The starting design is an 89-residue helical minibinder that sits against a mostly loop-lined surface of macrophage migration inhibitory factor from Anura (frogs and toads). All structures and binding outcomes here come from computation, not experiment.

Target sequence: MPIFTLYTNVCQSAVPPSLMSDLCLLLEKAMDVPAKHFVISIHTDQQMTFGNTSDPCAVCSLHSIGKLGDPHNENYSKLLCDILNKKLHIPPERIYINFVQVKSGNVGWNSITMAKVDL

Starting design: NMNENVPKKQAEKEFQEVRKEARELQKIIEERGSADDNEAYIAFEFLLFLWASYYVGFKRKGKITKADMKEFKRFANKAIKLIKRLLAQ

In silico complex, binder last:
Amino acid sequence: MPIFTLYTNVCQSAVPPSLMSDLCLLLEKAMDVPAKHFVISIHTDQQMTFGNTSDPCAVCSLHSIGKLGDPHNENYSKLLCDILNKKLHIPPERIYINFVQVKSGNVGWNSITMAKVDL
Amino acid sequence: NMNENVPKKQAEKEFQEVRKEARELQKIIEERGSADDNEAYIAFEFLLFLWASYYVGFKRKGKITKADMKEFKRFANKAIKLIKRLLAQ
């Protein structure tokens, strides 16, 4: 159930067509979760500032049941900052990533919550 | 051919074998403590999600491909190994 969300003031026209699939492949490998369980959303052309400037920046979140925490989050931060820098030309110091561990009872899926799956 | 389906009875057996092992791990985790932030419990919640996602799909469609079953077992076995390693600490 990993959910990755990217908000950036980078224009849509500057986003490589492959960015969505590149993120999915990167996160599948890094998190060791099959790609079919990911939701990835990219939101460009956002009205944003970072440190009182409108230079290229991003704010991201990665929500997951498991697969987060020490030492994994540092690795994810490095990999995500590297790809956003390479593909969108956003300096790593202008990227924030929120890593959000979620409990199964707080995830809705298939008209139920994950805490209601009976083993 | 990996696009072929696993026979339904065999698929059900393989899902139930993983379910049984998950239930055994759950009991051990619960006996050790009640902390929701326990690493082993969090890893177990991932295993639960993984099992549910593939099993519900199998029951709804009445079929699962050999490729998807192999993928499920690969990741489920990794999750089981992680939980066991965490419980051994």

Binder helix 2 runs through the middle of the interface, placing Phe46 against target Val33 and Lys67, and Phe49 against target Met1, His37 and Met114. Its Phe44, Leu48 and Trp51 join Arg19 and Arg23 of helix 1 around Leu119, the end of the target chain. Helix 3 lies along target residues Asp32 to Lys36, making both salt bridges and nonpolar contacts. Each mutant is made from, and compared with, the best design so far, called the working design.

The mutant V6M+R19Y ranks lower than the start. Binder Val6, in a loop, has no steady target contact, whereas Arg19 hydrogen-bonds to the backbone of target Asp118 and Leu119. Losing those bonds is the likelier cause, but the mutant cannot be placed reliably and neither mutation is tested alone.

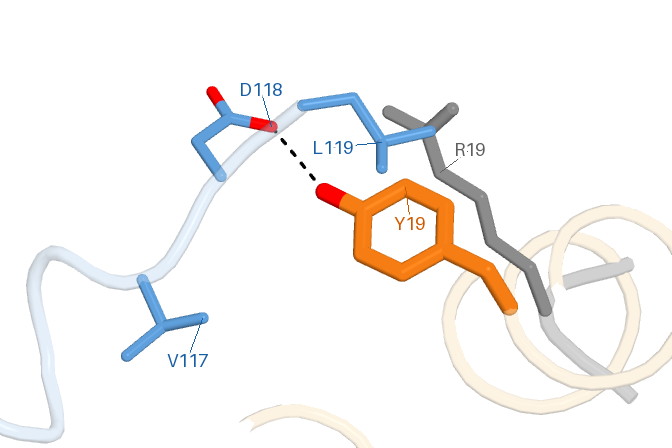
R19Y beside target Val117, Asp118 and Leu119, with the old side chain gray, the new one orange and target residues blue. Here and below, any dashes link polar atoms that lie close in one sampled model; the text counts only contacts that most of the models share.

F49L+E71F is predicted to be damaging. Leucine offers less surface than binder Phe49 to target Met1, His37 and Met114, while phenylalanine cannot reproduce the salt bridge from binder Glu71 to target Lys36. Either could matter, and no dependable pose emerges to settle it.

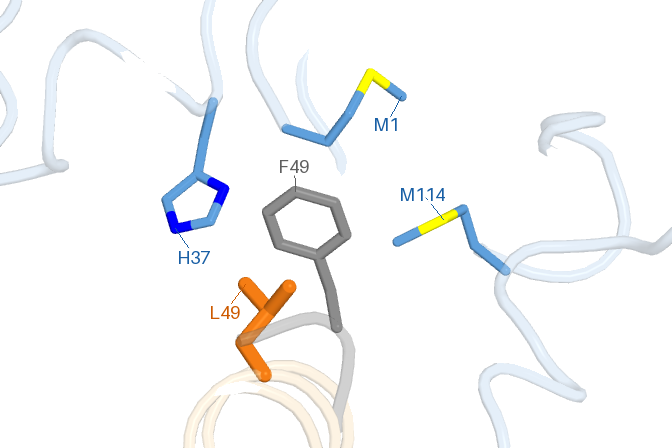
F49L with target Met1, His37 and Met114.

R23G+E45W also ranks lower. Binder Arg23 hydrogen-bonds to the backbone of target Leu119, and Glu45, on helix 2, to both backbone and side chain of target Ser104. The new arrangement is uncertain, but glycine lacks a side chain and tends to destabilize helices, and tryptophan cannot accept hydrogen bonds as a carboxylate does.

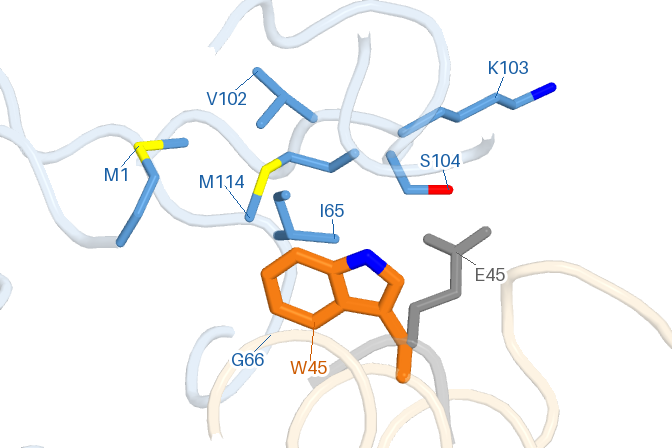
E45W among target residues including Val102, Lys103 and Ser104.

D36E is predicted to be tolerated, with about the same rank, and is not kept. Either acid at this binder loop position packs against target Lys103 and forms a salt bridge with it, so the extra methylene seems to matter little.

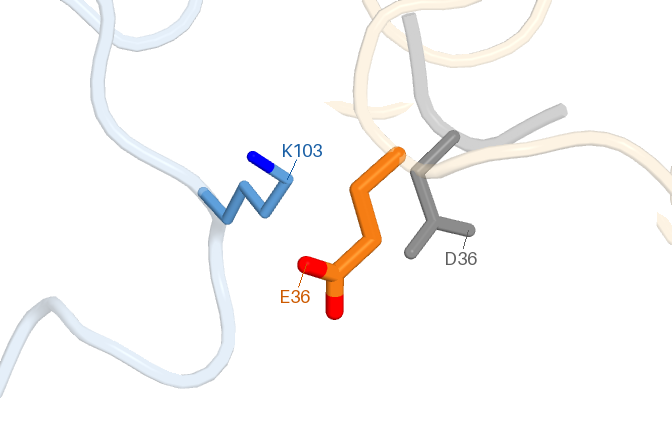
D36E next to target Lys103.

R23Y is predicted to be damaging. Binder Arg23 both rests on target Leu119 and bonds to its backbone. The tyrosine mutant has no trustworthy pose, but a rigid ring may be a poor substitute for a long, flexible, positively charged donor at the target's chain end.

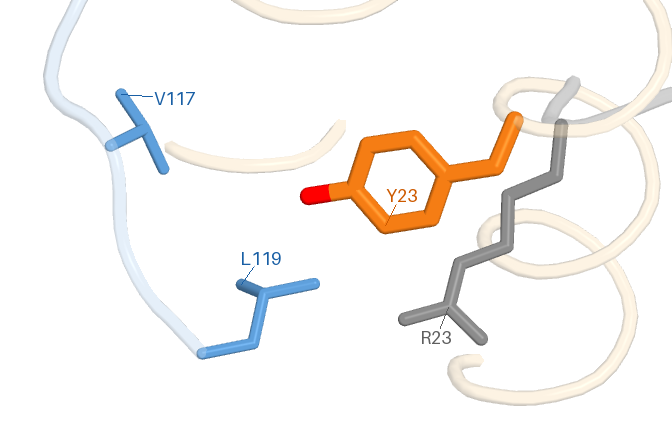
R23Y near target Val117 and Leu119.

With F49L+V56F, the design ranks lower. Both mutations lie on helix 2: one shrinks the side chain facing target Met1, His37 and Met114, and the other enlarges the one facing target Trp109. The new contacts are unresolved. Leu49 now appears in two lower-ranking mutants, which is suggestive but does not isolate it.

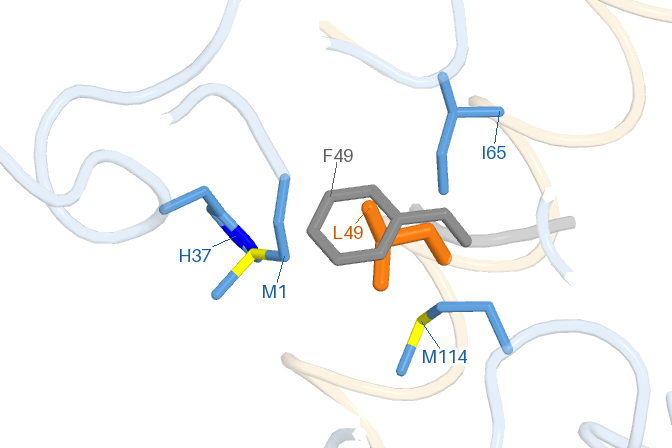
F49L with target Met1, His37, Ile65 and Met114.

F75W ranks about level with the working design and is set aside. On helix 3, tryptophan keeps phenylalanine's contacts with target Asp32, Val33 and Pro34 and also reaches Glu28. Packing grows elsewhere too, but binder Arg19 and Glu45 each lose a hydrogen bond to the target backbone, so gains and losses may cancel.

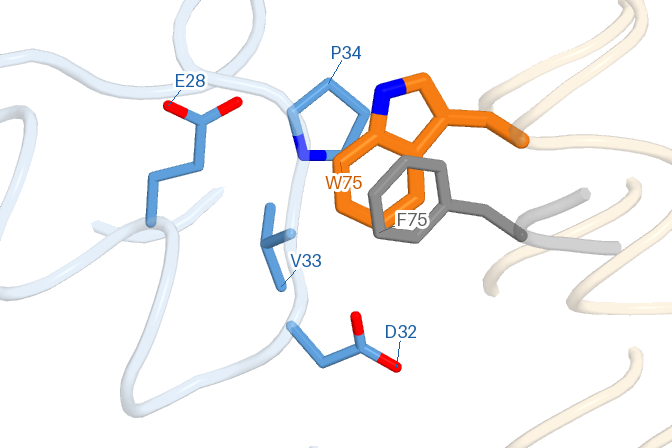
F75W alongside target Glu28, Asp32, Val33 and Pro34.

I42Q is predicted to be tolerated and is not carried forward. Binder Ile42, on helix 2, only grazes target Gly66 and Gln101, whereas glutamine hydrogen-bonds to Gln101. The new bond may merely repay the cost of taking polar groups out of water.

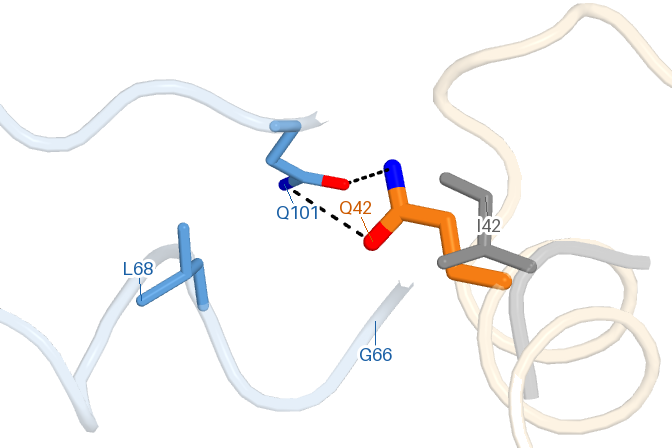
I42Q near target Gly66, Leu68 and Gln101.

R23T+F46D ranks lower. Threonine is probably too short to reach target Leu119 as binder Arg23 does, and aspartate puts a small charged group where a ring lay against target Val33 and Lys67. Without a reliable model of the complex, both remain suspects.

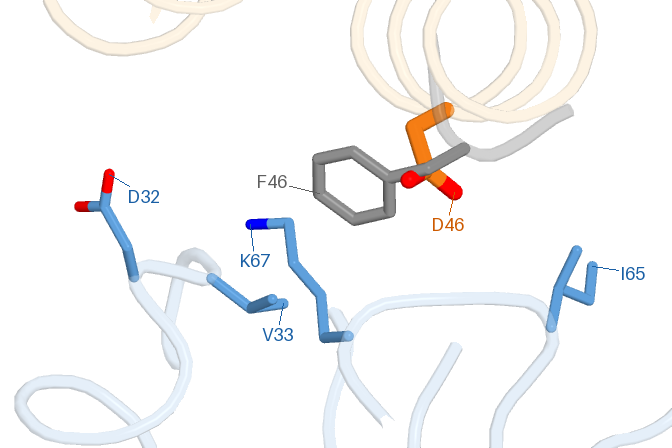
F46D with target Asp32, Val33, Ile65 and Lys67.

The single mutation K78Y is predicted to be damaging. Binder Lys78, on helix 3, lies against target Asp32 and forms a salt bridge with it. Although the mutant's placement is uncertain, losing the positive charge is a reasonable explanation.

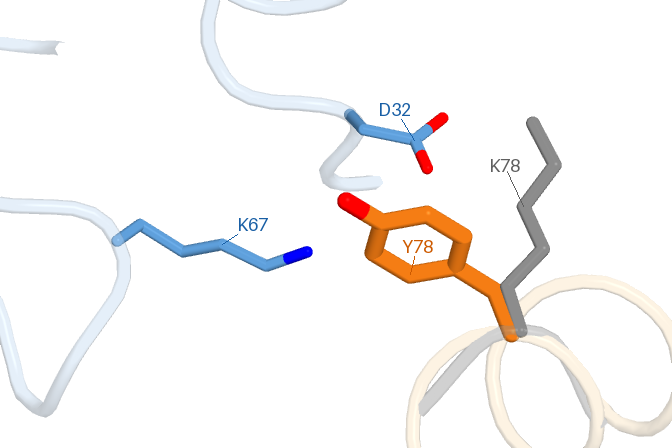
K78Y, overlaid on the earlier design's pose, with target Asp32 and Lys67.

W51L ranks far higher and becomes the working design. On helix 2, tryptophan touched target Leu119, whereas leucine meets target Val117. Binder Ala22, Ile42 and Phe49 gain packing against target Leu119, Gln101 and Ile65 respectively, while binder Arg19 and Phe44 let go of Leu119. Such scattered changes suggest that the bulky indole kept the helices from settling onto the target.

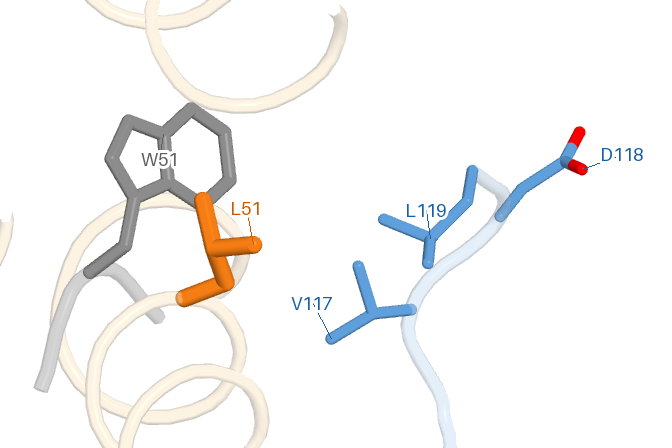
W51L beside target Val117, Asp118 and Leu119.

In this new background, D36E leaves the rank essentially unchanged and is not retained. As before, the binder's glutamate reproduces aspartate's packing and salt bridge with target Lys103.

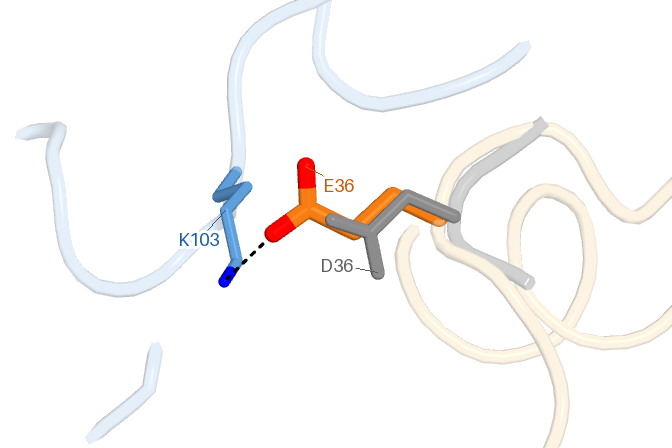
D36E facing target Lys103.

R19M+F46Q is predicted to be severely damaging. Methionine cannot donate the hydrogen bond that binder Arg19 makes to the backbone of target Asp118, and polar glutamine replaces the ring against target Val33 and Lys67. No convincing pose is found, and the two effects cannot be separated.

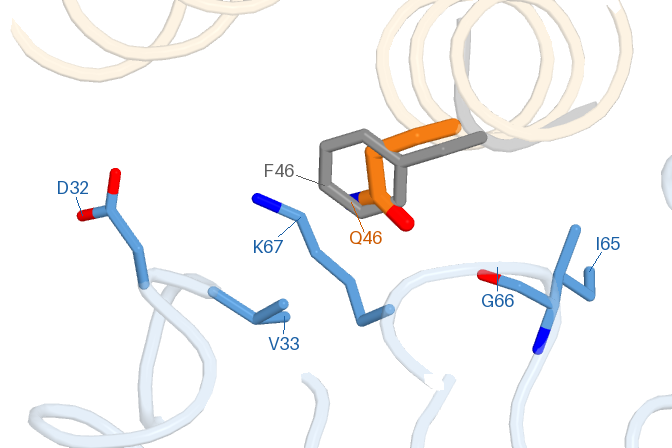
F46Q among target Asp32, Val33, Ile65, Gly66 and Lys67.

F46Y+Y54Q ranks far lower. The added hydroxyl at binder position 46 may fit poorly beside target Val33 and Lys67. Further along helix 2, the mutant gives up Tyr54, which packs against target Lys36 and His37 and hydrogen-bonds to the histidine. With the new contacts unknown, either mutation could be responsible.

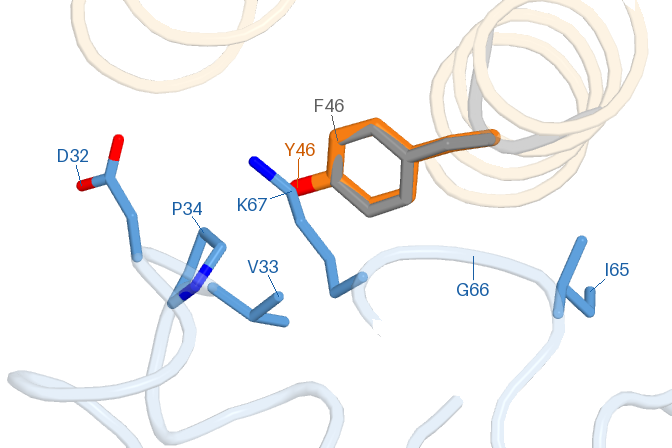
F46Y with nearby target residues including Val33, Pro34 and Lys67.

F75L is predicted to be advantageous and joins the working design. Leucine stays against target Asp32 and Pro34 but no longer touches Val33, and neighbouring binder Arg74 gains a salt bridge to Asp32. The smaller side chain may let helix 3 sit better for that charge pairing.

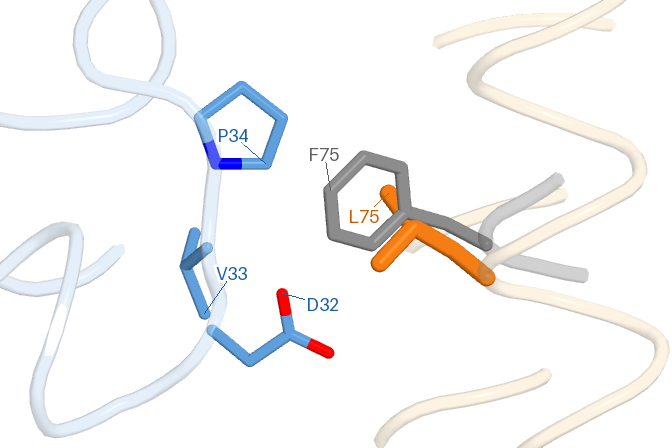
F75L alongside target Asp32, Val33 and Pro34.

D36E+G57P ranks higher, and both mutations are carried forward. Binder Glu36 preserves the salt bridge to target Lys103, while Pro57, on helix 2, packs against target Trp109 where glycine had no lasting contact. Since D36E alone was neutral twice, proline probably supplies the gain. It often disrupts helices, but its ring can pack well against an aromatic side chain.

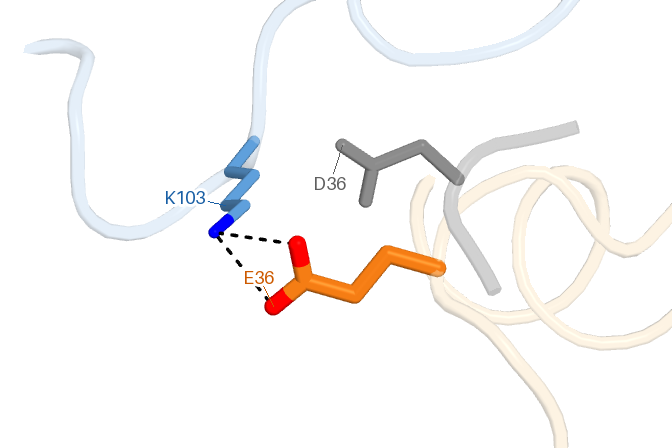
D36E and target Lys103.

Q16D is predicted to be tolerated, leaving the working design as it is. Neither glutamine nor aspartate at this helix 1 position makes steady contact with the target, consistent with the similar rank.

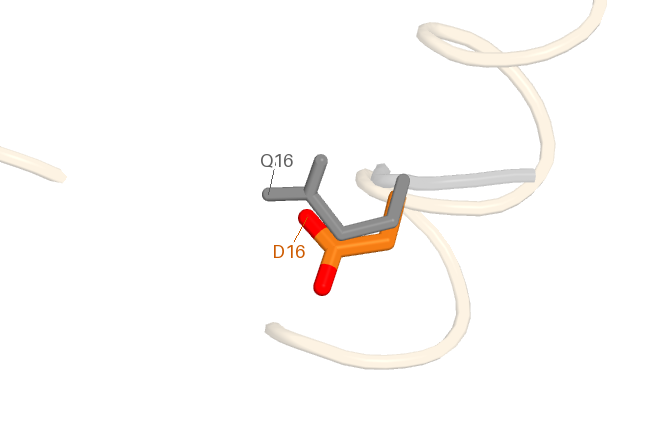
Q16D, with no target residue close enough to draw.

S34I+L51F ranks higher and becomes the working design. Binder loop position 34 has no steady target contact before or after. Binder Phe51 keeps leucine's contact with target Val117 and adds Leu119, against which binder Arg19, Gln26 and Phe44 now also pack. Phenylalanine may fill this space more fully than leucine without tryptophan's bulk, though a contribution from Ile34 cannot be excluded.

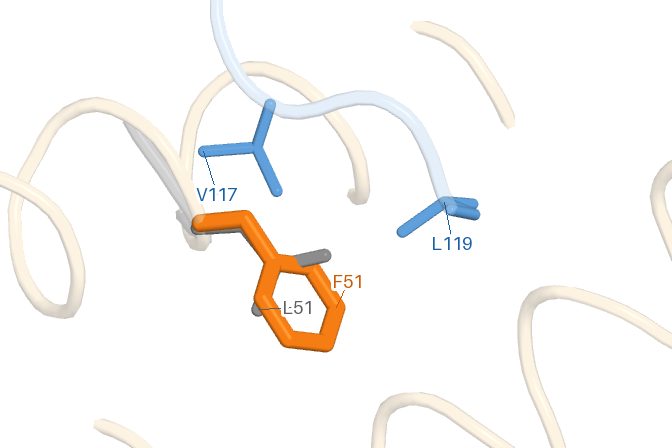
L51F beside target Val117 and Leu119.

R60T ranks about the same and is not adopted. Binder Arg60, on helix 2, hydrogen-bonds to the backbone and side chain of target Asn110, whereas threonine makes no persistent contact. The contacts do not explain why this loss costs so little.

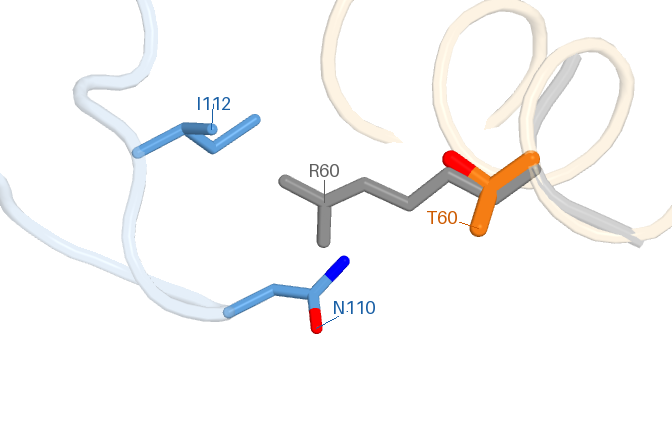
R60T near target Asn110 and Ile112.

The best design overall carries S34I+D36E+W51F+G57P+F75L. It ranks far higher than the start, and its interface is predicted with confidence.

Final design: NMNENVPKKQAEKEFQEVRKEARELQKIIEERGIAEDNEAYIAFEFLLFLFASYYVPFKRKGKITKADMKEFKRLANKAIKLIKRLLAQ

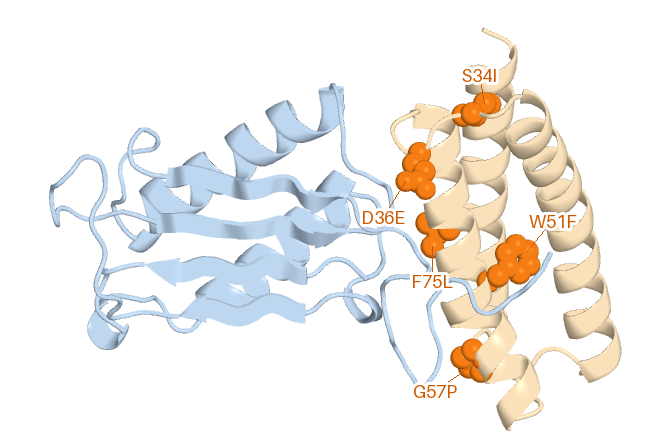
The whole final complex, with the target pale blue, the binder pale orange and side chains that differ from the start as orange spheres.

Against this target, the predictions favor a largely nonpolar face on binder helix 2, with side chains sized to fit. Phe46 covers target Val33 and Lys67, Phe49 meets target Met1, His37, Ile65 and Met114, and Tyr54 lies on target Lys36 and His37. Every mutant replacing one of these rings ranks lower, though always with a second mutation present. At binder position 51, facing target Val117 and Leu119, leucine or phenylalanine is preferred to tryptophan. Leucine suits binder position 75, beside target Pro34, and proline appears to suit position 57, beside target Trp109.

Around that face, the predictions favor keeping binder Arg23, and probably Arg19, for the backbone at the target's chain end, and Lys78 for target Asp32. Binder Glu45 and Glu71 also seem worth keeping for target Ser104 and Lys36, on the weaker evidence of double mutants, and either acid serves at binder position 36 for target Lys103. The changes to avoid are trading these polar anchors for aromatic rings and making the central rings smaller or more polar. An extra contact, as with binder Gln42 or Trp75, does not by itself improve predicted binding.